# Antibody side chains on a charged helical surface

The helices of terminal repeat-encoded protein present a binder with a mixed chemical problem. Acidic side chains and a few basic ones lie beside a nonpolar patch, so an antibody must cover hydrophobic surface without burying charges that have no partner. The binder studied here is an antibody Fv, numbered sequentially along each chain.

Target sequence: MIILNYTKEKEMITMTKTIKQLESQLESLERKSDEELANGYYDRFERTCAQIRELDLQIELKKNSETV

Starting design: VH: QVQLVQSGAEVKKPGSSVKVSCKASGGTIRNYAIGWVRQAPGQGLEWVGSVIPIPGFPNYARKFQGRVTITADKSSNIAYMELTSLRFEDTAVYYCARGLQQQQGGLIFISSHAFDVWGQGTTVTVSS VL: QSALTQPPSASGSPGQSVTISCTGTYNFTIRRRYLSWYQQHAGKVPKLMIFEASKRPSGVPDRFSGSKSGNTASLTVSGLQAEDEADYYCSSRGSSAFGVVFGGGTKLTVL

All structures are modelled, and each reported effect comes from a computed assessment of the interface, not from measurement.

At the start, heavy-chain CDR-H2 covers target Leu37, Tyr42, Phe45 and Cys49, while CDR-H3 lies along target Asp34 to Asn39. The light chain supplies most of the polar contacts, notably to target Glu30 and Asp34. Each step is built on the current lead, the best design so far, and compared with it.

## The helix bearing target Glu30 and Asp34

Step 1 combines heavy-chain Phe109Tyr with light-chain Ser96Asn/Phe98His. Phe109 rests against target Asp34, Glu35 and Ala38, Ser96 grazes target Asp56, and Phe98 has no stable contact. The predicted effect is negative. No reliable pose emerges, so the loss cannot be traced to any one of these more polar side chains.

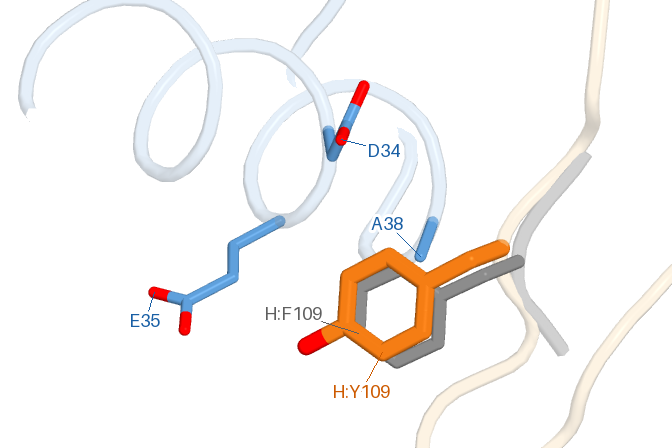
Heavy-chain Phe109Tyr beside target Asp34, Glu35 and Ala38, with the old side chain gray, the new one orange and target residues blue. In every panel, a dashed line is a polar contact in that particular model; the text counts only contacts that most of the models share.

Step 2 pairs heavy-chain Ile110Val with light-chain Tyr34Glu/Ser96Asn. Ile110 touches target Leu37, Tyr34 both packs against and hydrogen-bonds to target Glu30, and Ser96 brushes target Asp56. The combination is predicted to weaken binding greatly, and its placement is uncertain. Repulsion is a plausible cause, since Glu34 would replace a hydrogen-bond donor with a carboxylate next to another carboxylate.

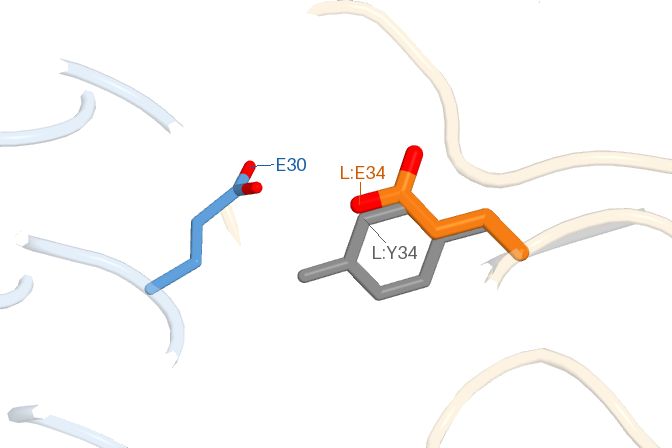
Light-chain Tyr34Glu near target Glu30.

Step 3 introduces heavy-chain Gln104Glu/Phe109Arg and light-chain Ala97His. Of the old residues, only Phe109 has steady contacts, with target Asp34, Glu35 and Ala38. The predicted effect is strongly positive, and this design becomes the current lead. His97 now packs against target Glu30 and Ile52 and hydrogen-bonds to target Ser33. Arg109 lies against target Asp34, while Glu104 has no steady partner. Hydrogen bonds from heavy-chain Asn59 to target Arg53 and from light-chain Thr29 to target Glu23 are lost. Histidine probably fills space that alanine left empty, and arginine may suit the acidic surroundings better than phenylalanine, but their contributions are not separated.

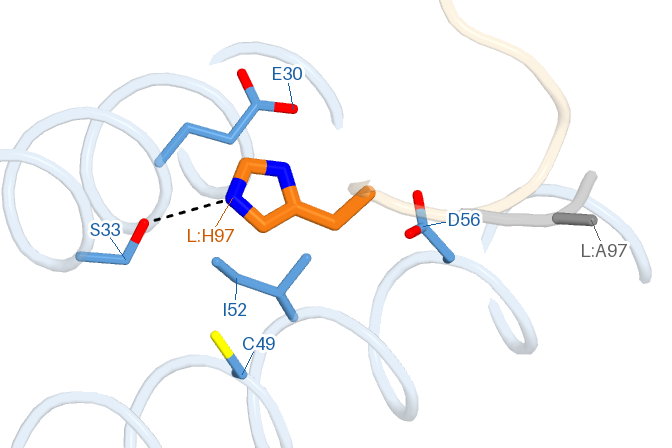
Light-chain Ala97His among target Glu30, Ser33, Cys49, Ile52 and Asp56.

## The nonpolar patch and the light-chain arginines

Step 4 joins heavy-chain Ile52Phe to light-chain Arg31Trp/Ser95Asn. These positions respectively contact target Leu37, form a salt bridge with target Glu30 and skim target Asp56. The predicted effect is strongly negative. The model cannot place the variant with confidence, but tryptophan has no charge to offer target Glu30, which makes the missing salt bridge a reasonable suspect.

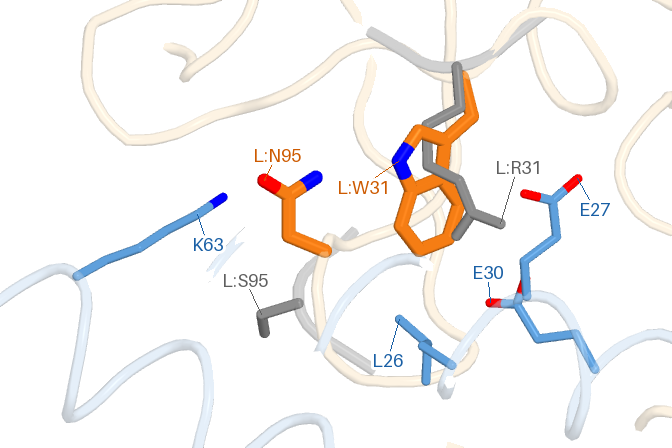
Light-chain Arg31Trp/Ser95Asn with target Leu26, Glu27, Glu30 and Lys63.

In step 5, heavy-chain Ile108Leu accompanies light-chain Ser95Gly/Phe98His. Ile108 and Ser95 only graze target Ala38 and Asp56, respectively, whereas Phe98 in the current lead packs against target Phe45 and Cys49. This set is predicted to weaken binding sharply and yields no dependable pose. A smaller, polar ring may cover the nonpolar patch poorly, and glycine may loosen the loop.

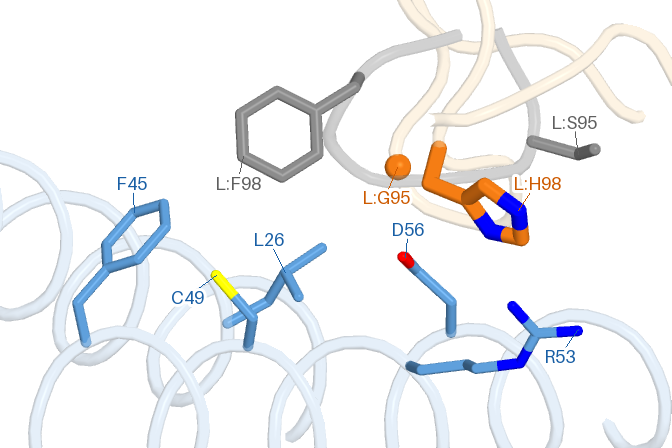
Light-chain Phe98His/Ser95Gly with target Phe45, Cys49, Arg53 and Asp56.

Step 6 makes heavy-chain Ile52Gln and light-chain Arg33Thr/Ser95Gly. Ile52 meets target Leu37, and Ser95 skims target Asp56. Arg33 forms a salt bridge with target Asp34 and lies against target Arg31 despite their like charges. A large negative effect is predicted, with no well-defined complex. Any relief of repulsion may be outweighed by losing the salt bridge or by setting a polar amide against leucine.

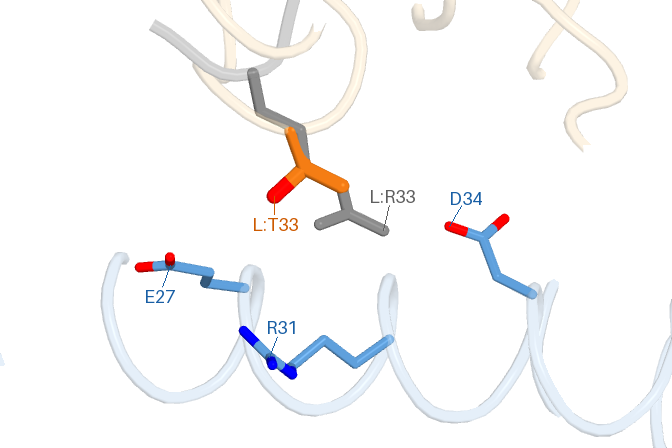
Light-chain Arg33Thr near target Glu27, Arg31 and Asp34.

Heavy-chain Pro55Phe and light-chain Tyr26Ile/Ser96Gln make up step 7. Pro55 sits against target Tyr42 and Phe45, Tyr26 against target Thr67, and Ser96 at the edge of target Asp56. The predicted effect is markedly negative, and the pose is unresolved. Phenylalanine could crowd the site occupied by the compact proline or change the turn of CDR-H2, although either light-chain mutation could also be responsible.

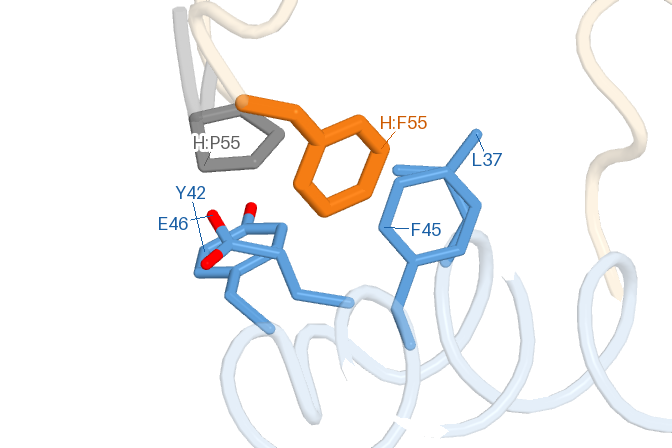
Heavy-chain Pro55Phe beside target Leu37, Tyr42, Phe45 and Glu46.

Step 8 is confined to CDR-L1, where light-chain Tyr26Phe/Arg31Val alters the residues contacting target Thr67 and Glu30, respectively. It is predicted to weaken binding severely, leaving no trustworthy pose. As in step 4, removal of light-chain Arg31 accompanies a large loss, which suggests that its charge matters. The tyrosine hydroxyl is removed too, so the evidence is not clean.

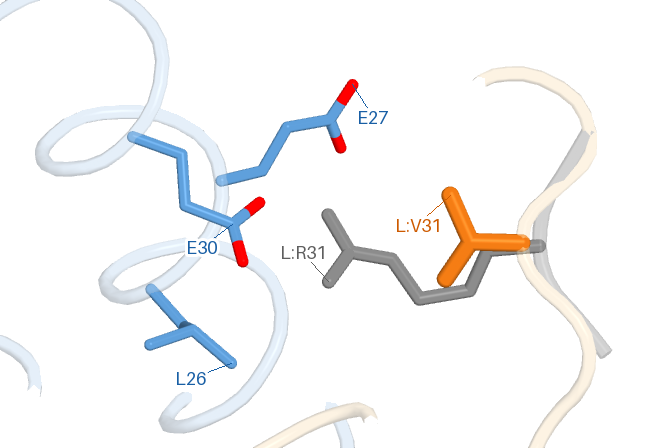
Light-chain Arg31Val near target Leu26, Glu27 and Glu30.

## The CDR-H3 and CDR-L3 loops

Step 9 brings together heavy-chain Leu107Arg and light-chain Ser96Ile/His97Pro. Leu107 lies against target Glu35 and Ala38, Ser96 brushes target Asp56, and His97 engages target Glu30, Ser33 and Ile52. The predicted effect is strongly negative, and no convincing pose is found. Proline cannot reproduce the histidine's hydrogen bond and restricts the backbone, so it may disrupt this part of CDR-L3.

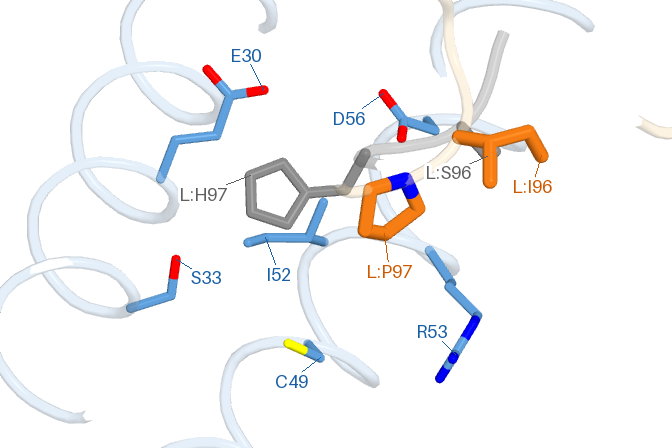
Light-chain His97Pro/Ser96Ile with target Glu30, Ser33, Ile52 and Asp56.

In step 10, light-chain Tyr26Ala/Ser96Ile changes one residue that packs against target Thr67 and another that only skims target Asp56. The pair is predicted to weaken binding considerably, and the complex is poorly defined. Isoleucine, phenylalanine and alanine at light-chain position 26 have now each appeared in a much poorer design. Tyrosine may secure the target's C-terminal end, though it is never replaced alone.

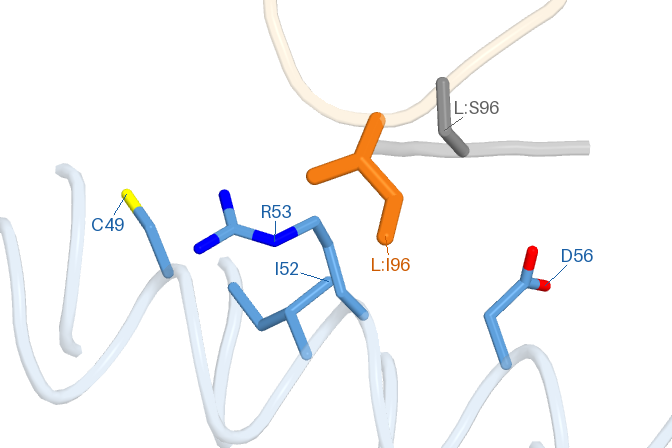
Light-chain Ser96Ile near target Cys49, Ile52, Arg53 and Asp56.

Step 11 combines heavy-chain Ile110Phe with light-chain Ser96Arg/His97Ile. Ile110 contacts target Leu37, Ser96 grazes target Asp56, and His97 touches target Glu30, Ser33 and Ile52. A large negative effect is predicted, without a reliable pose. Isoleucine cannot hydrogen-bond to target Ser33 through its side chain, and phenylalanine may be too bulky beside target Leu37.

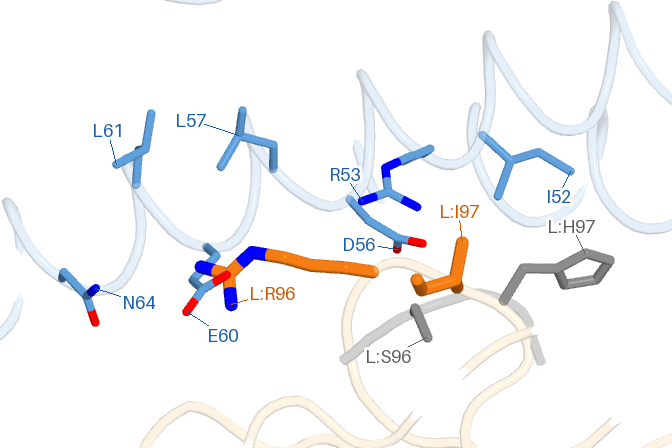
Light-chain His97Ile/Ser96Arg with target Ile52, Arg53, Asp56 and Glu60.

Step 12 makes heavy-chain Ile108Val/Ile110Pro, at residues that respectively brush target Ala38 and pack against target Leu37. This is predicted to strengthen binding, and the variant becomes the current lead. Both contacts persist, while new salt bridges appear in the same loop, from heavy-chain Glu104 to target Arg31 and from heavy-chain Arg109 to target Asp34. Glu104 also comes close to the like-charged target Asp34. The pair may hold CDR-H3 in a shape that aligns its charges, a role for which proline's rigidity would be well suited.

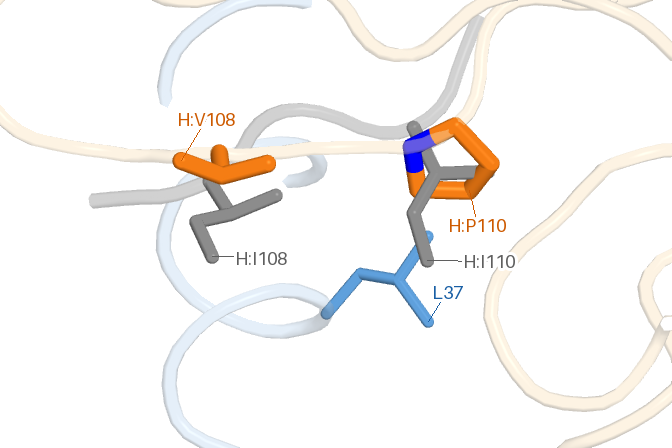
Heavy-chain Ile110Pro/Ile108Val near target Leu37.

Step 13 couples heavy-chain Pro58Thr with light-chain Ser96Ile/Phe98His. Pro58 has no steady contact, Ser96 skims target Asp56, and Phe98 rests on target Phe45. The predicted effect is strongly negative. Ile96 packs against target Arg53, which Thr58 also grazes, but His98 leaves target Phe45 and only brushes target Glu60. Light-chain Arg93 loses a salt bridge to target Asp56, light-chain His97 loses its packing against target Glu30, and heavy-chain Phe57 no longer meets target Glu46. This pattern suggests that CDR-L3 shifts when its hold on the nonpolar patch is released.

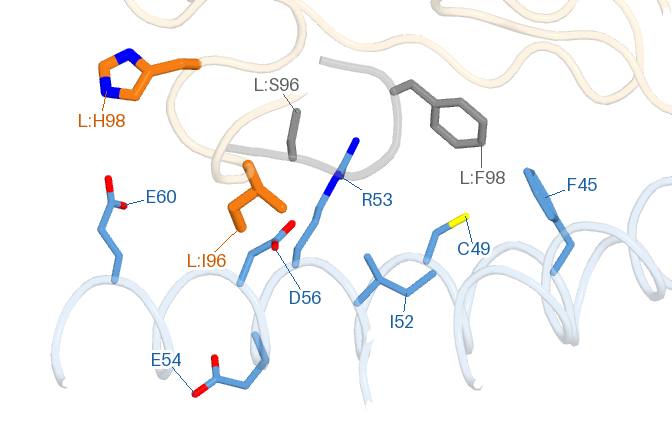
Light-chain Ser96Ile/Phe98His with target Phe45, Arg53, Asp56 and Glu60.

## The contact surface and its margins

Step 14 applies heavy-chain Tyr32His and light-chain Phe28Leu/Arg32Asp at three positions without stable target contacts. The predicted effect is positive, and all three mutations pass into the current lead. Leu28 lightly touches target Lys63 and light-chain Thr29 gains packing against target Glu23, while His32 and Asp32 have no steady partners. CDR-L1 may settle differently, but the contacts explain little of the gain.

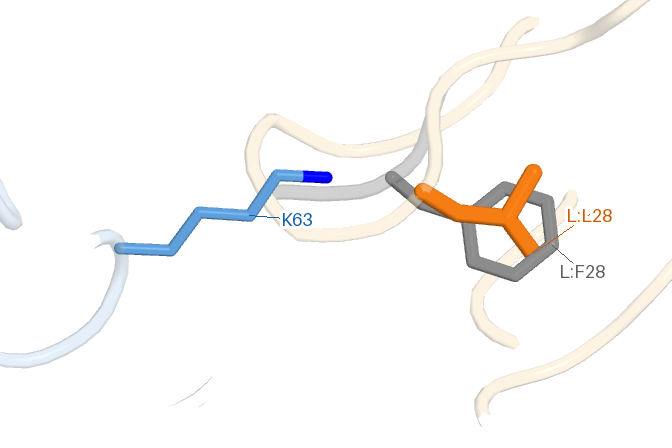
Light-chain Phe28Leu beside target Lys63.

Step 15 pairs heavy-chain Ile52Phe, at a contact with target Leu37, with light-chain Phe98Tyr, at a contact with target Phe45 and Cys49. It is predicted to weaken binding. Phe52 still meets target Leu37, and Tyr98 keeps target Phe45 while hydrogen-bonding to target Ser33 and Asp34. Heavy-chain Leu107 and light-chain Arg93 gain packing against target Asn39 and Glu30, respectively. However, Tyr98 no longer packs against target Cys49, and hydrogen bonds from light-chain His97 to target Ser33 and from light-chain Thr29 to target Lys63 disappear. The new hydroxyl may compete with His97, or the added bulk may displace existing contacts.

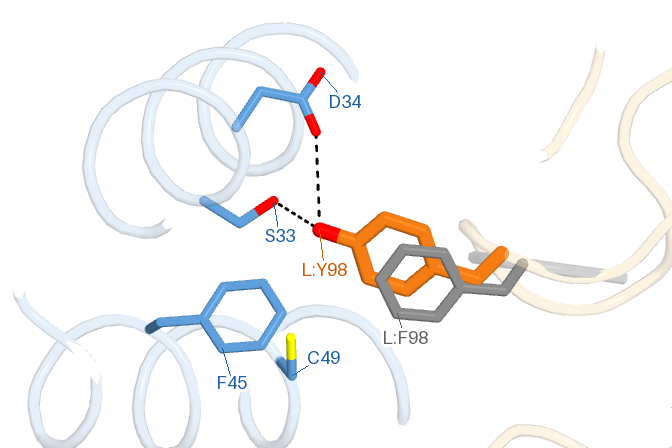
Light-chain Phe98Tyr among target Ser33, Asp34, Phe45 and Cys49.

In step 16, heavy-chain Ser112Ala/Phe115Met changes two CDR-H3 residues that lack steady target contacts. The predicted effect is neutral, and the current lead stays. Neither new side chain engages the target, which probably explains the tolerance.

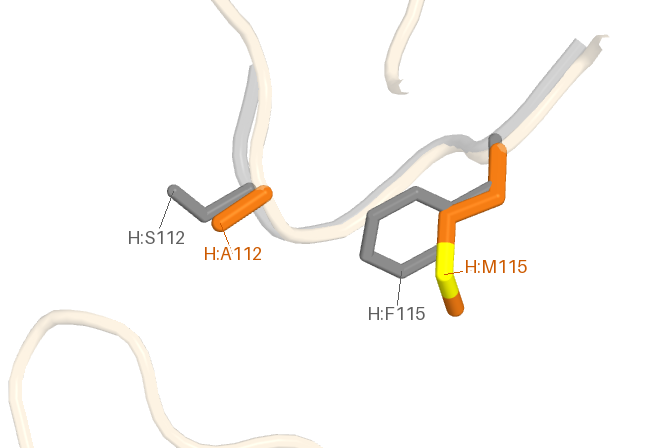
Heavy-chain Ser112Ala/Phe115Met, with no target residue close enough to be drawn.

Step 17 combines heavy-chain Ser112Ala with light-chain Leu35Ala/Ser96Ile. Only Ser96 reaches the target, grazing Asp56. Predicted binding is essentially unchanged, and the mutations are not kept. Ile96 makes the same light contact, and neither alanine engages the target. Light-chain His97 exchanges its contacts with target Glu30 and Ser33 for target Cys49, which light-chain Phe98 releases, and light-chain Arg31 gains packing against target Glu27. These changes may offset one another. The tolerance of Ile96 here suggests that its companion mutations drive the losses in steps 9, 10 and 13.

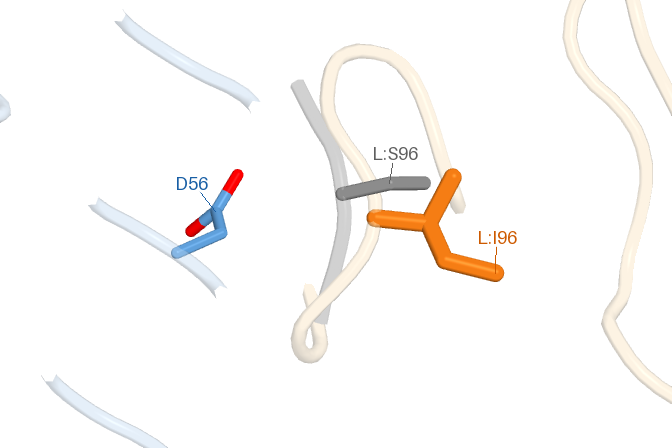
Light-chain Ser96Ile beside target Asp56.

## The interface as a whole

The best design comes from step 14 and carries heavy-chain Tyr32His/Gln104Glu/Ile108Val/Phe109Arg/Ile110Pro and light-chain Phe28Leu/Arg32Asp/Ala97His. It is predicted to bind far more strongly than the starting design, with a confidently modelled interface.

Final design: VH: QVQLVQSGAEVKKPGSSVKVSCKASGGTIRNHAIGWVRQAPGQGLEWVGSVIPIPGFPNYARKFQGRVTITADKSSNIAYMELTSLRFEDTAVYYCARGLQQQEGGLVRPSSHAFDVWGQGTTVTVSS VL: QSALTQPPSASGSPGQSVTISCTGTYNLTIRDRYLSWYQQHAGKVPKLMIFEASKRPSGVPDRFSGSKSGNTASLTVSGLQAEDEADYYCSSRGSSHFGVVFGGGTKLTVL

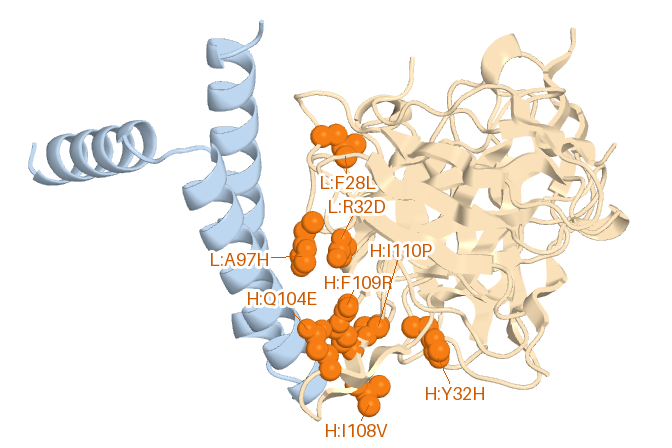
The whole final complex, with the target pale blue, the binder pale orange and side chains that differ from the start as orange spheres.

The predictions favor charges matched to individual partners. Light-chain Arg31 and Arg93 pair with target Glu30, supported by a hydrogen bond from light-chain Tyr34. Light-chain Arg33 and heavy-chain Arg109 pair with target Asp34, and heavy-chain Glu104 with target Arg31. Further salt bridges join light-chain Arg93 to target Asp56 and heavy-chain Arg62 to target Glu60. At the margin, light-chain Tyr26 packs against target Lys63, Glu66 and Thr67 and hydrogen-bonds to Glu66, while light-chain Thr29 hydrogen-bonds to target Glu23 and Lys63.

On the nonpolar patch, the predictions favor compact heavy-chain Ile52 and Pro110 against target Leu37, with heavy-chain Ile54, Pro55 and Phe57 and light-chain Phe98 covering target Tyr42, Phe45 and Cys49. Between the polar and nonpolar regions, light-chain His97 offers a ring that can both pack and hydrogen-bond.

Although each position is varied only in combination, the predictions argue against removing light-chain Arg31, Arg33, Tyr26 or His97, placing an acid beside target Glu30, enlarging the residues against target Leu37, or putting a more polar ring at light-chain position 98.